Researcher: The target is a thioredoxin domain-containing protein from a viral metagenome: MTSKQIIASFENRNEFLKLLEANPGLVIVKLGATWCNPCKAIAPVVHAFFASSPQNVICADIDVDESFDLYAVLKQKKMVNGIPVILLFKKGNVSFIPNDSVTGSGATELDAFFKRCNVHLKSVNNL

The starting design is a 63-residue minibinder: YERRERDRQELYRIYFRKILRDMERADPAAYAALMSSLGSPAYFELQRYIERRFREFLKEIGF

Here is the predicted structure of the unmutated complex.
């Protein structure tokens, strides 16, 4: 059984946009930091979802210190309000505007977000 | 808008931590020496450098 590869960083915003062009279904991006305790608190649940996701779901778990260019652009465009935040991009979306997101460390909101991700995935797979 | 100033301040704090983390990775001994003298002229020069580079970056992205 092959373990799922998780993207750890984007050098710049253009590397992220290139990934969106090649999106095979969903791209899901968690933005966090090692100095962010709420980010660390949700990491096990997020990693469990990533590990169980199919091959057409691209997963990224990035540190804003390592991918500052992307985070700063997302803040400038008002696509994020802080960390932790998880963004969903559906196949065909080649912009910085996510199709869905969840901010913070609330367990109920996070669970609801991942259920929505599964709904989007089924929609993409059944077309 | 007040959100813009709040976002700028958040980005600055992240940028500052990032630069310090990069310095520590590149040269742990030099980083440790600098951090042991936080009131020194060298530390203030570092702060000024980081602030200048941050302003340049914000201009680049249109912030």

How does it sit?

Modeller: Every structure and effect on binding here comes from computational prediction, not laboratory measurement. The binder's first helix lays Leu11 and Ile14 against target Phe68 and Tyr71. On one side, binder Asp7 and Glu10 pair with target Lys75; on the other, binder Arg21 and Arg25 meet an acidic loop. The binder's third helix and tail reach target Phe68, Ala72 and Gln76.

Researcher: Binder Arg17 rests against target Trp35. Is binding lower or higher with glutamate in place of Arg17?

Modeller: Much lower, by prediction, with no reliable bound arrangement. Glutamate probably covers the tryptophan ring poorly and brings negative charge close to the target's acidic loop.

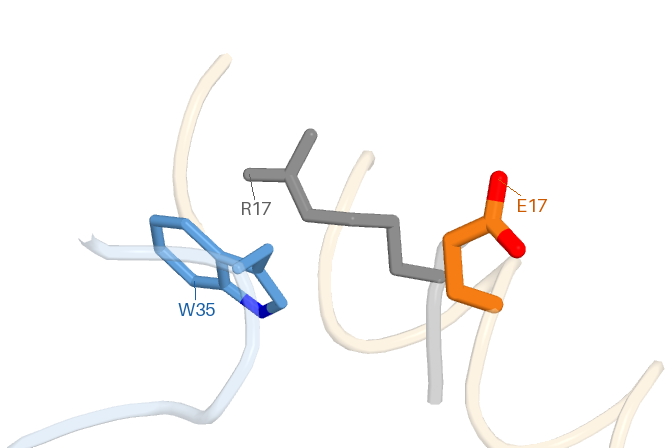
Glutamate in place of binder Arg17 beside target Trp35, with the old side chain gray, the new one orange and the target blue. In every panel, a dashed line is a polar contact in that particular model; the text counts only contacts that most of the models share.

Researcher: Binder Leu11 nestles among target Phe68, Tyr71, Ala72 and Lys75. Should I expect aspartate in place of Leu11 to leave binding intact, or change it?

Modeller: Expect a large change for the worse. No convincing complex emerges, likely because burying a charge in this mostly nonpolar patch means stripping away its water with little in return.

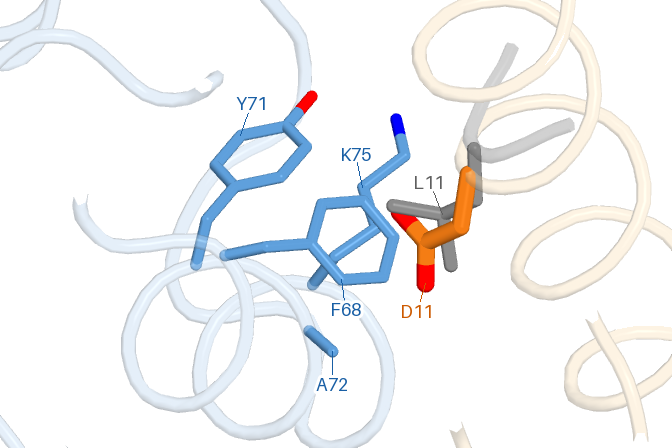
Aspartate in place of binder Leu11, with target Phe68, Tyr71, Ala72 and Lys75.

Researcher: Take tyrosine in place of Arg3, tryptophan in place of Asp7, phenylalanine in place of Leu11 and tyrosine in place of Lys18. Beyond the leucine's patch, the arginine touches target Lys78 and Asn81, the aspartate target Lys75, and the lysine target Phe68. What does this do to affinity?

Modeller: It lowers predicted affinity sharply, and the binder's placement becomes uncertain. Crowding by the rings and loss of a salt bridge are plausible causes, but no single mutation can be blamed.

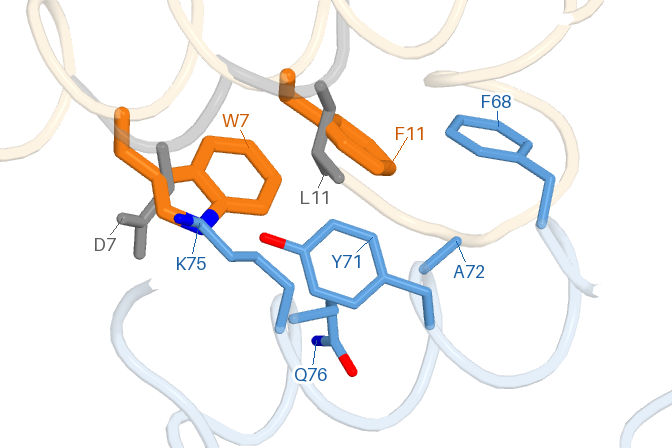
Phenylalanine in place of binder Leu11 and tryptophan in place of Asp7, near target Phe68, Tyr71 and Lys75.

Researcher: Consider tryptophan in place of Tyr1, glutamate in place of Arg3, tyrosine in place of Leu11 and leucine in place of Phe54. Binder Tyr1 has no lasting contact, and Phe54 only grazes target Phe68. Harmful or helpful?

Modeller: Very harmful, the prediction suggests, and it offers no dependable contacts. Tyrosine may be too bulky for the leucine's site, though the other mutations could contribute.

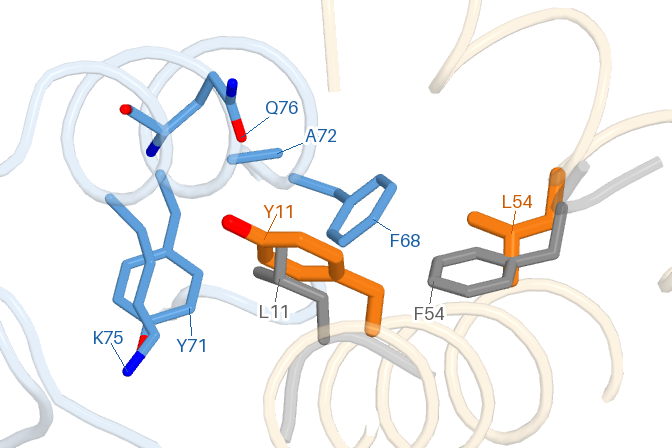
Tyrosine in place of binder Leu11 and leucine in place of Phe54, near target Phe68, Tyr71 and Ala72.

Researcher: Binder Glu10 hydrogen-bonds to target Tyr71 and pairs with target Lys75. Does phenylalanine in place of Glu10 strengthen the hold?

Modeller: No, predicted binding gets weaker. The ring lies against target Trp35 and Tyr71, but that packing apparently cannot repay the lost hydrogen bond and salt bridge.

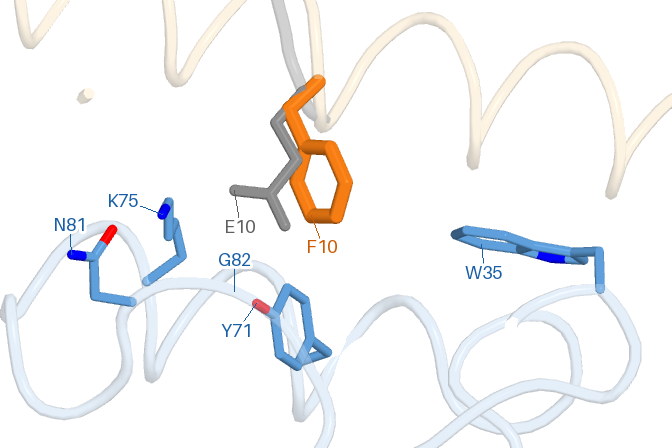
Phenylalanine in place of binder Glu10, with target Trp35, Tyr71 and Lys75.

Researcher: Next come glutamine in place of Arg3, valine in place of Leu11, methionine in place of Tyr15 and tyrosine in place of Arg21. Binder Tyr15 touches target Phe68, while Arg21 forms salt bridges with target Asp63, Asp65 and Glu66. Does this improve, impair or maintain binding?

Modeller: It likely impairs it severely, with no settled pose predicted. Losing the pairing with the acidic loop is a reasonable suspect, as is valine's shorter reach.

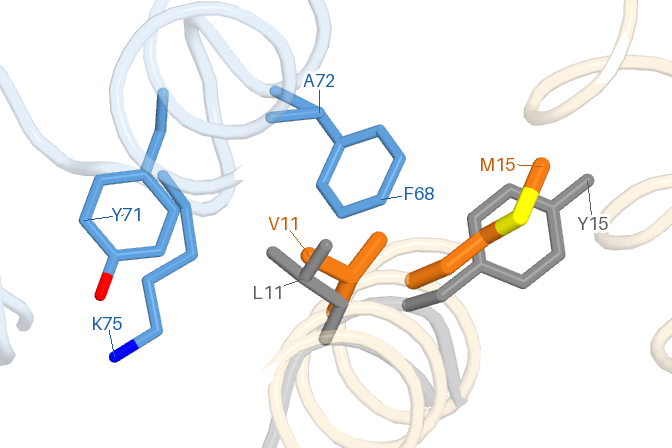
Valine in place of binder Leu11 and methionine in place of Tyr15, near target Phe68, Tyr71 and Ala72.

Researcher: Is binding lower or higher with proline in place of Glu10, the partner of target Tyr71 and Lys75?

Modeller: Far lower in the prediction, which cannot place the binder reliably. Proline removes those polar contacts and, lacking a backbone amide hydrogen, probably disturbs the first helix too.

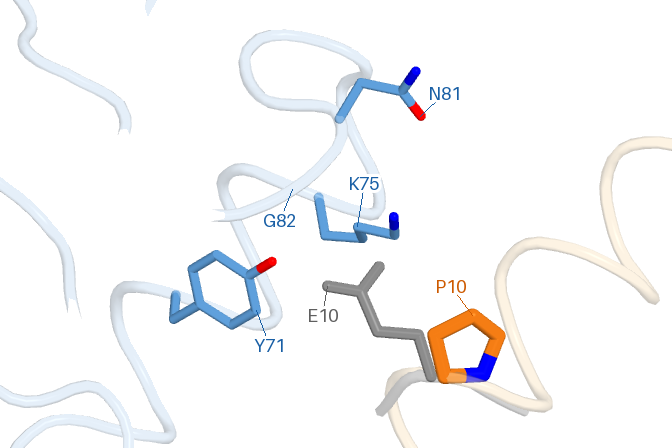
Proline in place of binder Glu10, with target Tyr71 and Lys75.

Researcher: Binder Lys18 touches target Phe68, binder Phe57 meets target Phe68 and Ala72, and binder Phe63 meets target Gln76. Should histidine in place of Lys18, arginine in place of Phe57 and tyrosine in place of Phe63 leave binding intact?

Modeller: They change predicted binding greatly, for the worse, leaving no trustworthy interface. Arginine's charge may suit that nonpolar spot badly, but its effect is not isolated.

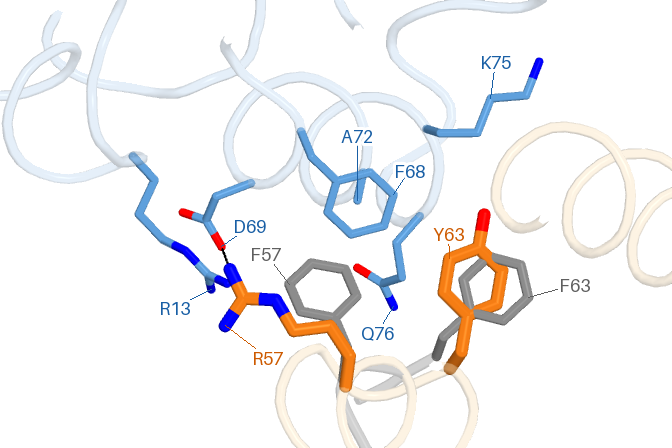
Arginine in place of binder Phe57 and tyrosine in place of Phe63, near target Arg13, Phe68, Ala72 and Gln76.

Researcher: What does methionine in place of Phe57 alone do to affinity, given that ring's contact with target Phe68 and Ala72?

Modeller: It lowers the computed affinity. Methionine keeps target Phe68 but loses Ala72, while binder Arg21 gains packing against target Asp65. A flexible chain seems to fill this space less well than a ring.

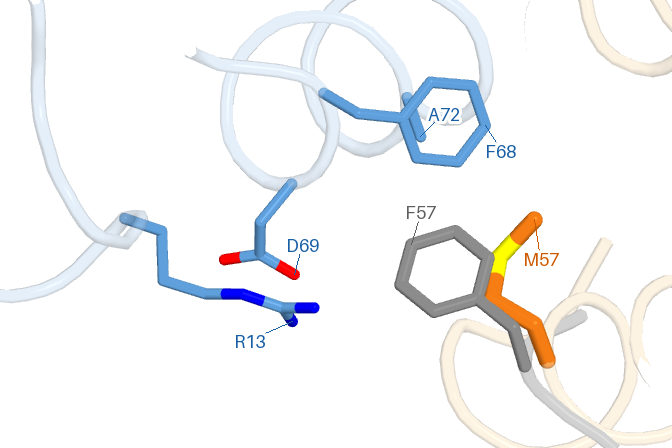
Methionine in place of binder Phe57, with target Phe68, Asp69 and Ala72.

Researcher: Another mutant has glutamine in place of Arg3, leucine in place of Ala30, tyrosine in place of Phe57 and aspartate in place of Gly62. Binder Ala30 has no persistent contact, and the Gly62 backbone hydrogen-bonds to target Gln76. Harmful or helpful?

Modeller: Helpful, according to the prediction, so this replaces the starting design as the parent sequence. Binder Tyr57 keeps the ring's packing and adds a hydrogen bond to target Asp69. Binder Gln3 keeps target Asn81 but loses Lys78. In the binder, Asp62 retains the backbone bond, Leu30 stays off the interface, and Arg21 and Ile61 gain packing against target Asp65 and Gln76 respectively. The new hydroxyl is an attractive explanation, but the credit belongs to the set.

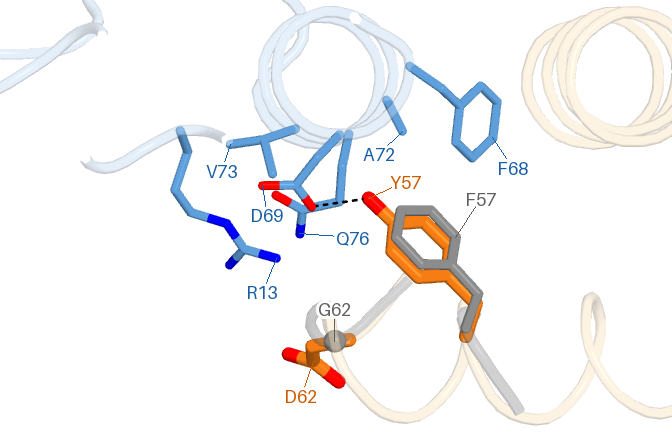
Tyrosine in place of binder Phe57 and aspartate in place of Gly62, near target Phe68, Asp69, Ala72 and Gln76.

Researcher: Binder Arg17 now meets target Trp35 and Asp65, and binder Arg25 pairs with target Glu66. Do arginine in place of Gln3, proline in place of Arg17, valine in place of Arg25 and threonine in place of Asp62 strengthen the hold?

Modeller: No, modelled binding gets much weaker, with no clear docking. Lost salt bridges and a proline within the helix could both be responsible.

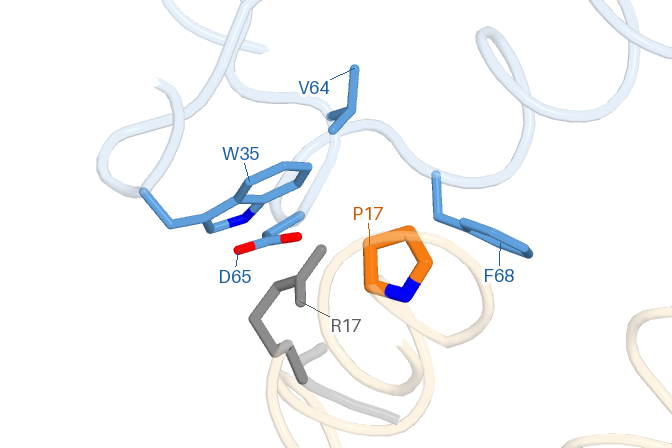
Proline in place of binder Arg17, overlaid on the parent sequence's pose near target Trp35 and Asp65.

Researcher: Estimate the effect of serine in place of Glu2, phenylalanine in place of Tyr15 and alanine in place of Glu45. Only the tyrosine has a steady contact, with target Phe68.

Modeller: They are predicted to improve binding, and this becomes the parent sequence. Binder Phe15 still meets target Phe68, the other two stay off the interface, and binder Ile14 loses contact with target Trp35. These contacts do not explain the gain.

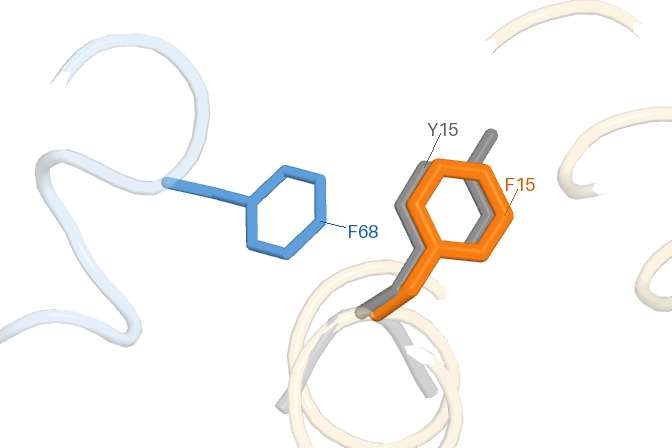
Phenylalanine in place of binder Tyr15, beside target Phe68.

Researcher: Binder Lys18 leans on target Phe68. Is binding lower or higher with phenylalanine in place of Lys18?

Modeller: Higher, as modelled, and the mutation joins the parent sequence. The ring contacts target Glu66 as well as Phe68. Binder Arg17 gains packing against target Asp65, while binder Arg21 adds a hydrogen bond to target Thr34 and recovers its salt bridge with target Asp63. Fuller packing may seat the helix better against the acidic loop.

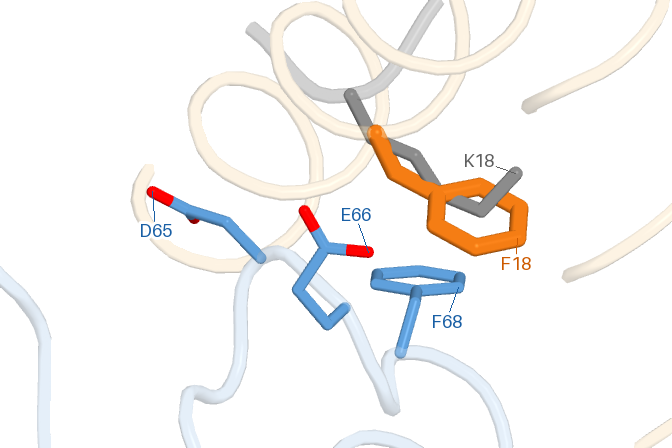
Phenylalanine in place of binder Lys18, with target Asp65, Glu66 and Phe68.

Researcher: Binder Tyr12 makes no consistent target contact. Should I expect tryptophan in place of Tyr12 to leave binding intact, or change it?

Modeller: Expect a change for the worse. Tryptophan makes no consistent contact either, so the interface gives no explanation.

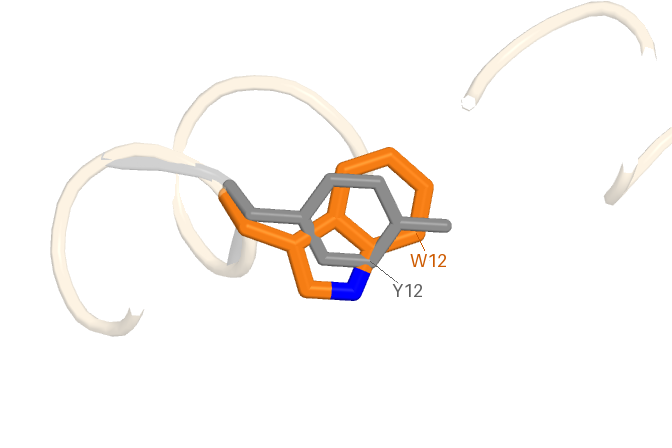
Tryptophan in place of binder Tyr12, with no target residue near enough to show.

Researcher: Binder Phe18 touches target Glu66 and Phe68, binder Phe54 brushes that same ring, and binder Asp62 bonds to target Gln76. What do tyrosine in place of Phe18, tyrosine in place of Phe54 and histidine in place of Asp62 do to affinity?

Modeller: They lower predicted affinity a great deal. Binder Tyr18 keeps target Phe68 but loses Glu66, the other two keep their contacts, and binder Phe63 gains target Lys75. The hydroxyls may be awkward to accommodate, or the aspartate may be missed; such modest shifts hardly explain the drop.

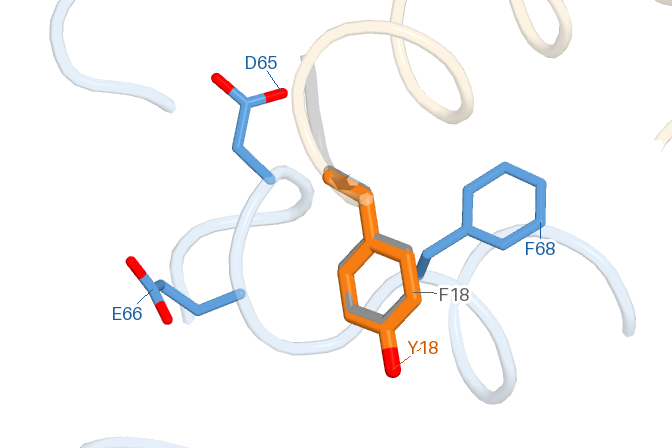
Tyrosine in place of binder Phe18, with target Asp65, Glu66 and Phe68.

Researcher: Binder Asp62 bonds to target Gln76 through its backbone. Is leucine in place of Asp62 harmful or helpful?

Modeller: Strongly harmful, apparently, with no credible complex predicted. A backbone bond alone cannot account for that. Perhaps the tail needs a turn that glycine and aspartate adopt more readily than leucine.

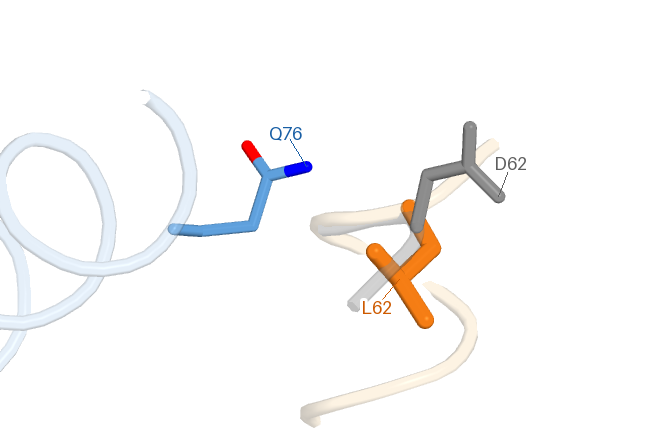
Leucine in place of binder Asp62, beside target Gln76.

Researcher: Take alanine in place of Glu10, histidine in place of Leu11 and glutamate in place of Tyr57. Together the old residues touch target Phe68, Asp69, Tyr71, Ala72 and Lys75. Does this strengthen the hold?

Modeller: No, computed binding gets far weaker, and the pose is unresolved. The mutant probably sacrifices both polar bonds and nonpolar packing, and its glutamate may repel target Asp69.

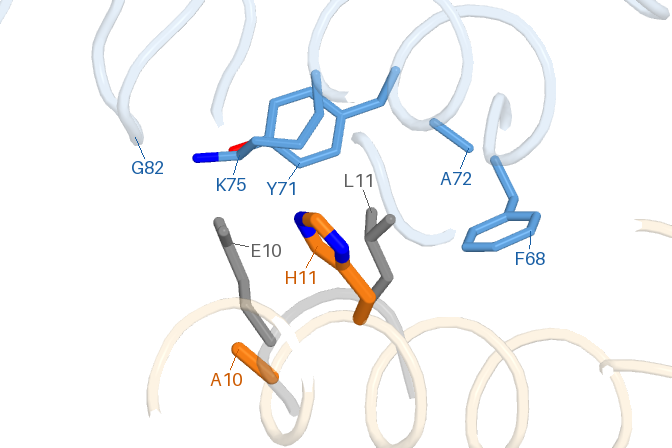
Histidine in place of binder Leu11 and alanine in place of Glu10, overlaid on the parent sequence's pose near target Phe68, Tyr71 and Lys75.

Researcher: Estimate the effect of valine in place of Ile14, lysine in place of Arg17 and methionine in place of Phe18. On the target, the isoleucine touches Val64, Phe68 and Tyr71, the arginine Trp35 and Asp65, and the phenylalanine Glu66 and Phe68.

Modeller: They likely impair binding, by prediction. On the target, valine trades Tyr71 for Trp35 and Asp65, lysine keeps only Trp35, and methionine trades Glu66 for Asp65. Binder Arg21 also loses its bond to target Thr34 and its packing against target Asp65. Together they seem to loosen the grip on the acidic loop.

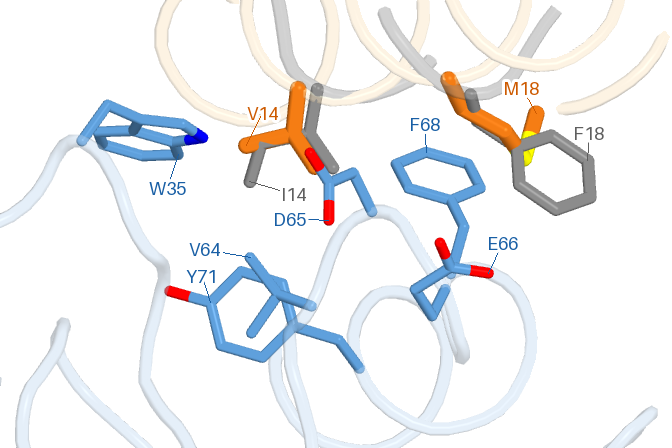
Valine in place of binder Ile14 and methionine in place of Phe18, near target Trp35, Val64, Asp65 and Phe68.

Researcher: Which design comes out best?

Modeller: The parent sequence carrying Ser2, Gln3, Phe15, Phe18, Leu30, Ala45, Tyr57 and Asp62. It is predicted to bind far better than the starting design, with a confidently modelled interface: YSQRERDRQELYRIFFRFILRDMERADPALYAALMSSLGSPAYFALQRYIERRFREYLKEIDF

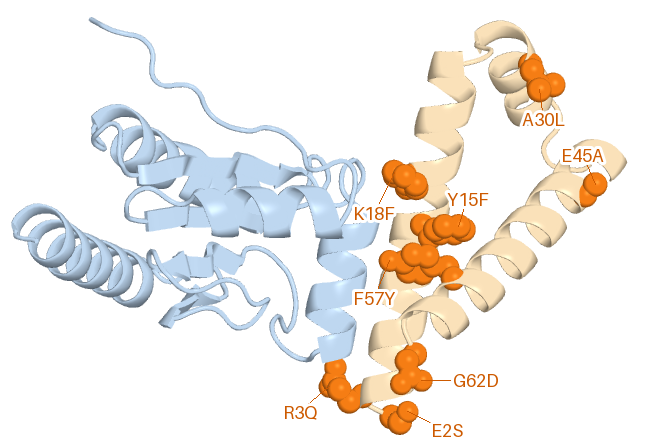
The whole final complex, with the target pale blue, the binder pale orange and side chains that differ from the start as orange spheres.

Researcher: What does this target want from a binder?

Modeller: The predictions favor nonpolar cover around target Phe68, Tyr71 and Ala72, supplied by aliphatic Leu11 and Ile14 and aromatic Phe15, Phe18 and Tyr57 on the binder. That tyrosine also hydrogen-bonds to target Asp69, though only binder Phe18 shows its benefit in isolation.

They also favor complementary charges on either side: binder Asp7 and Glu10 for target Lys75, and binder Arg17, Arg21 and Arg25 for target Asp63, Asp65 and Glu66. In the binder's tail, aspartate or glycine at position 62 suits the backbone contact with target Gln76.

On the binder, they argue against acid at positions 11 or 17, proline in the first helix, leucine at 62, and giving up either the polar contacts at 10 or the ring at 57. Even off the interface, extra bulk can cost predicted binding, as it does at position 12.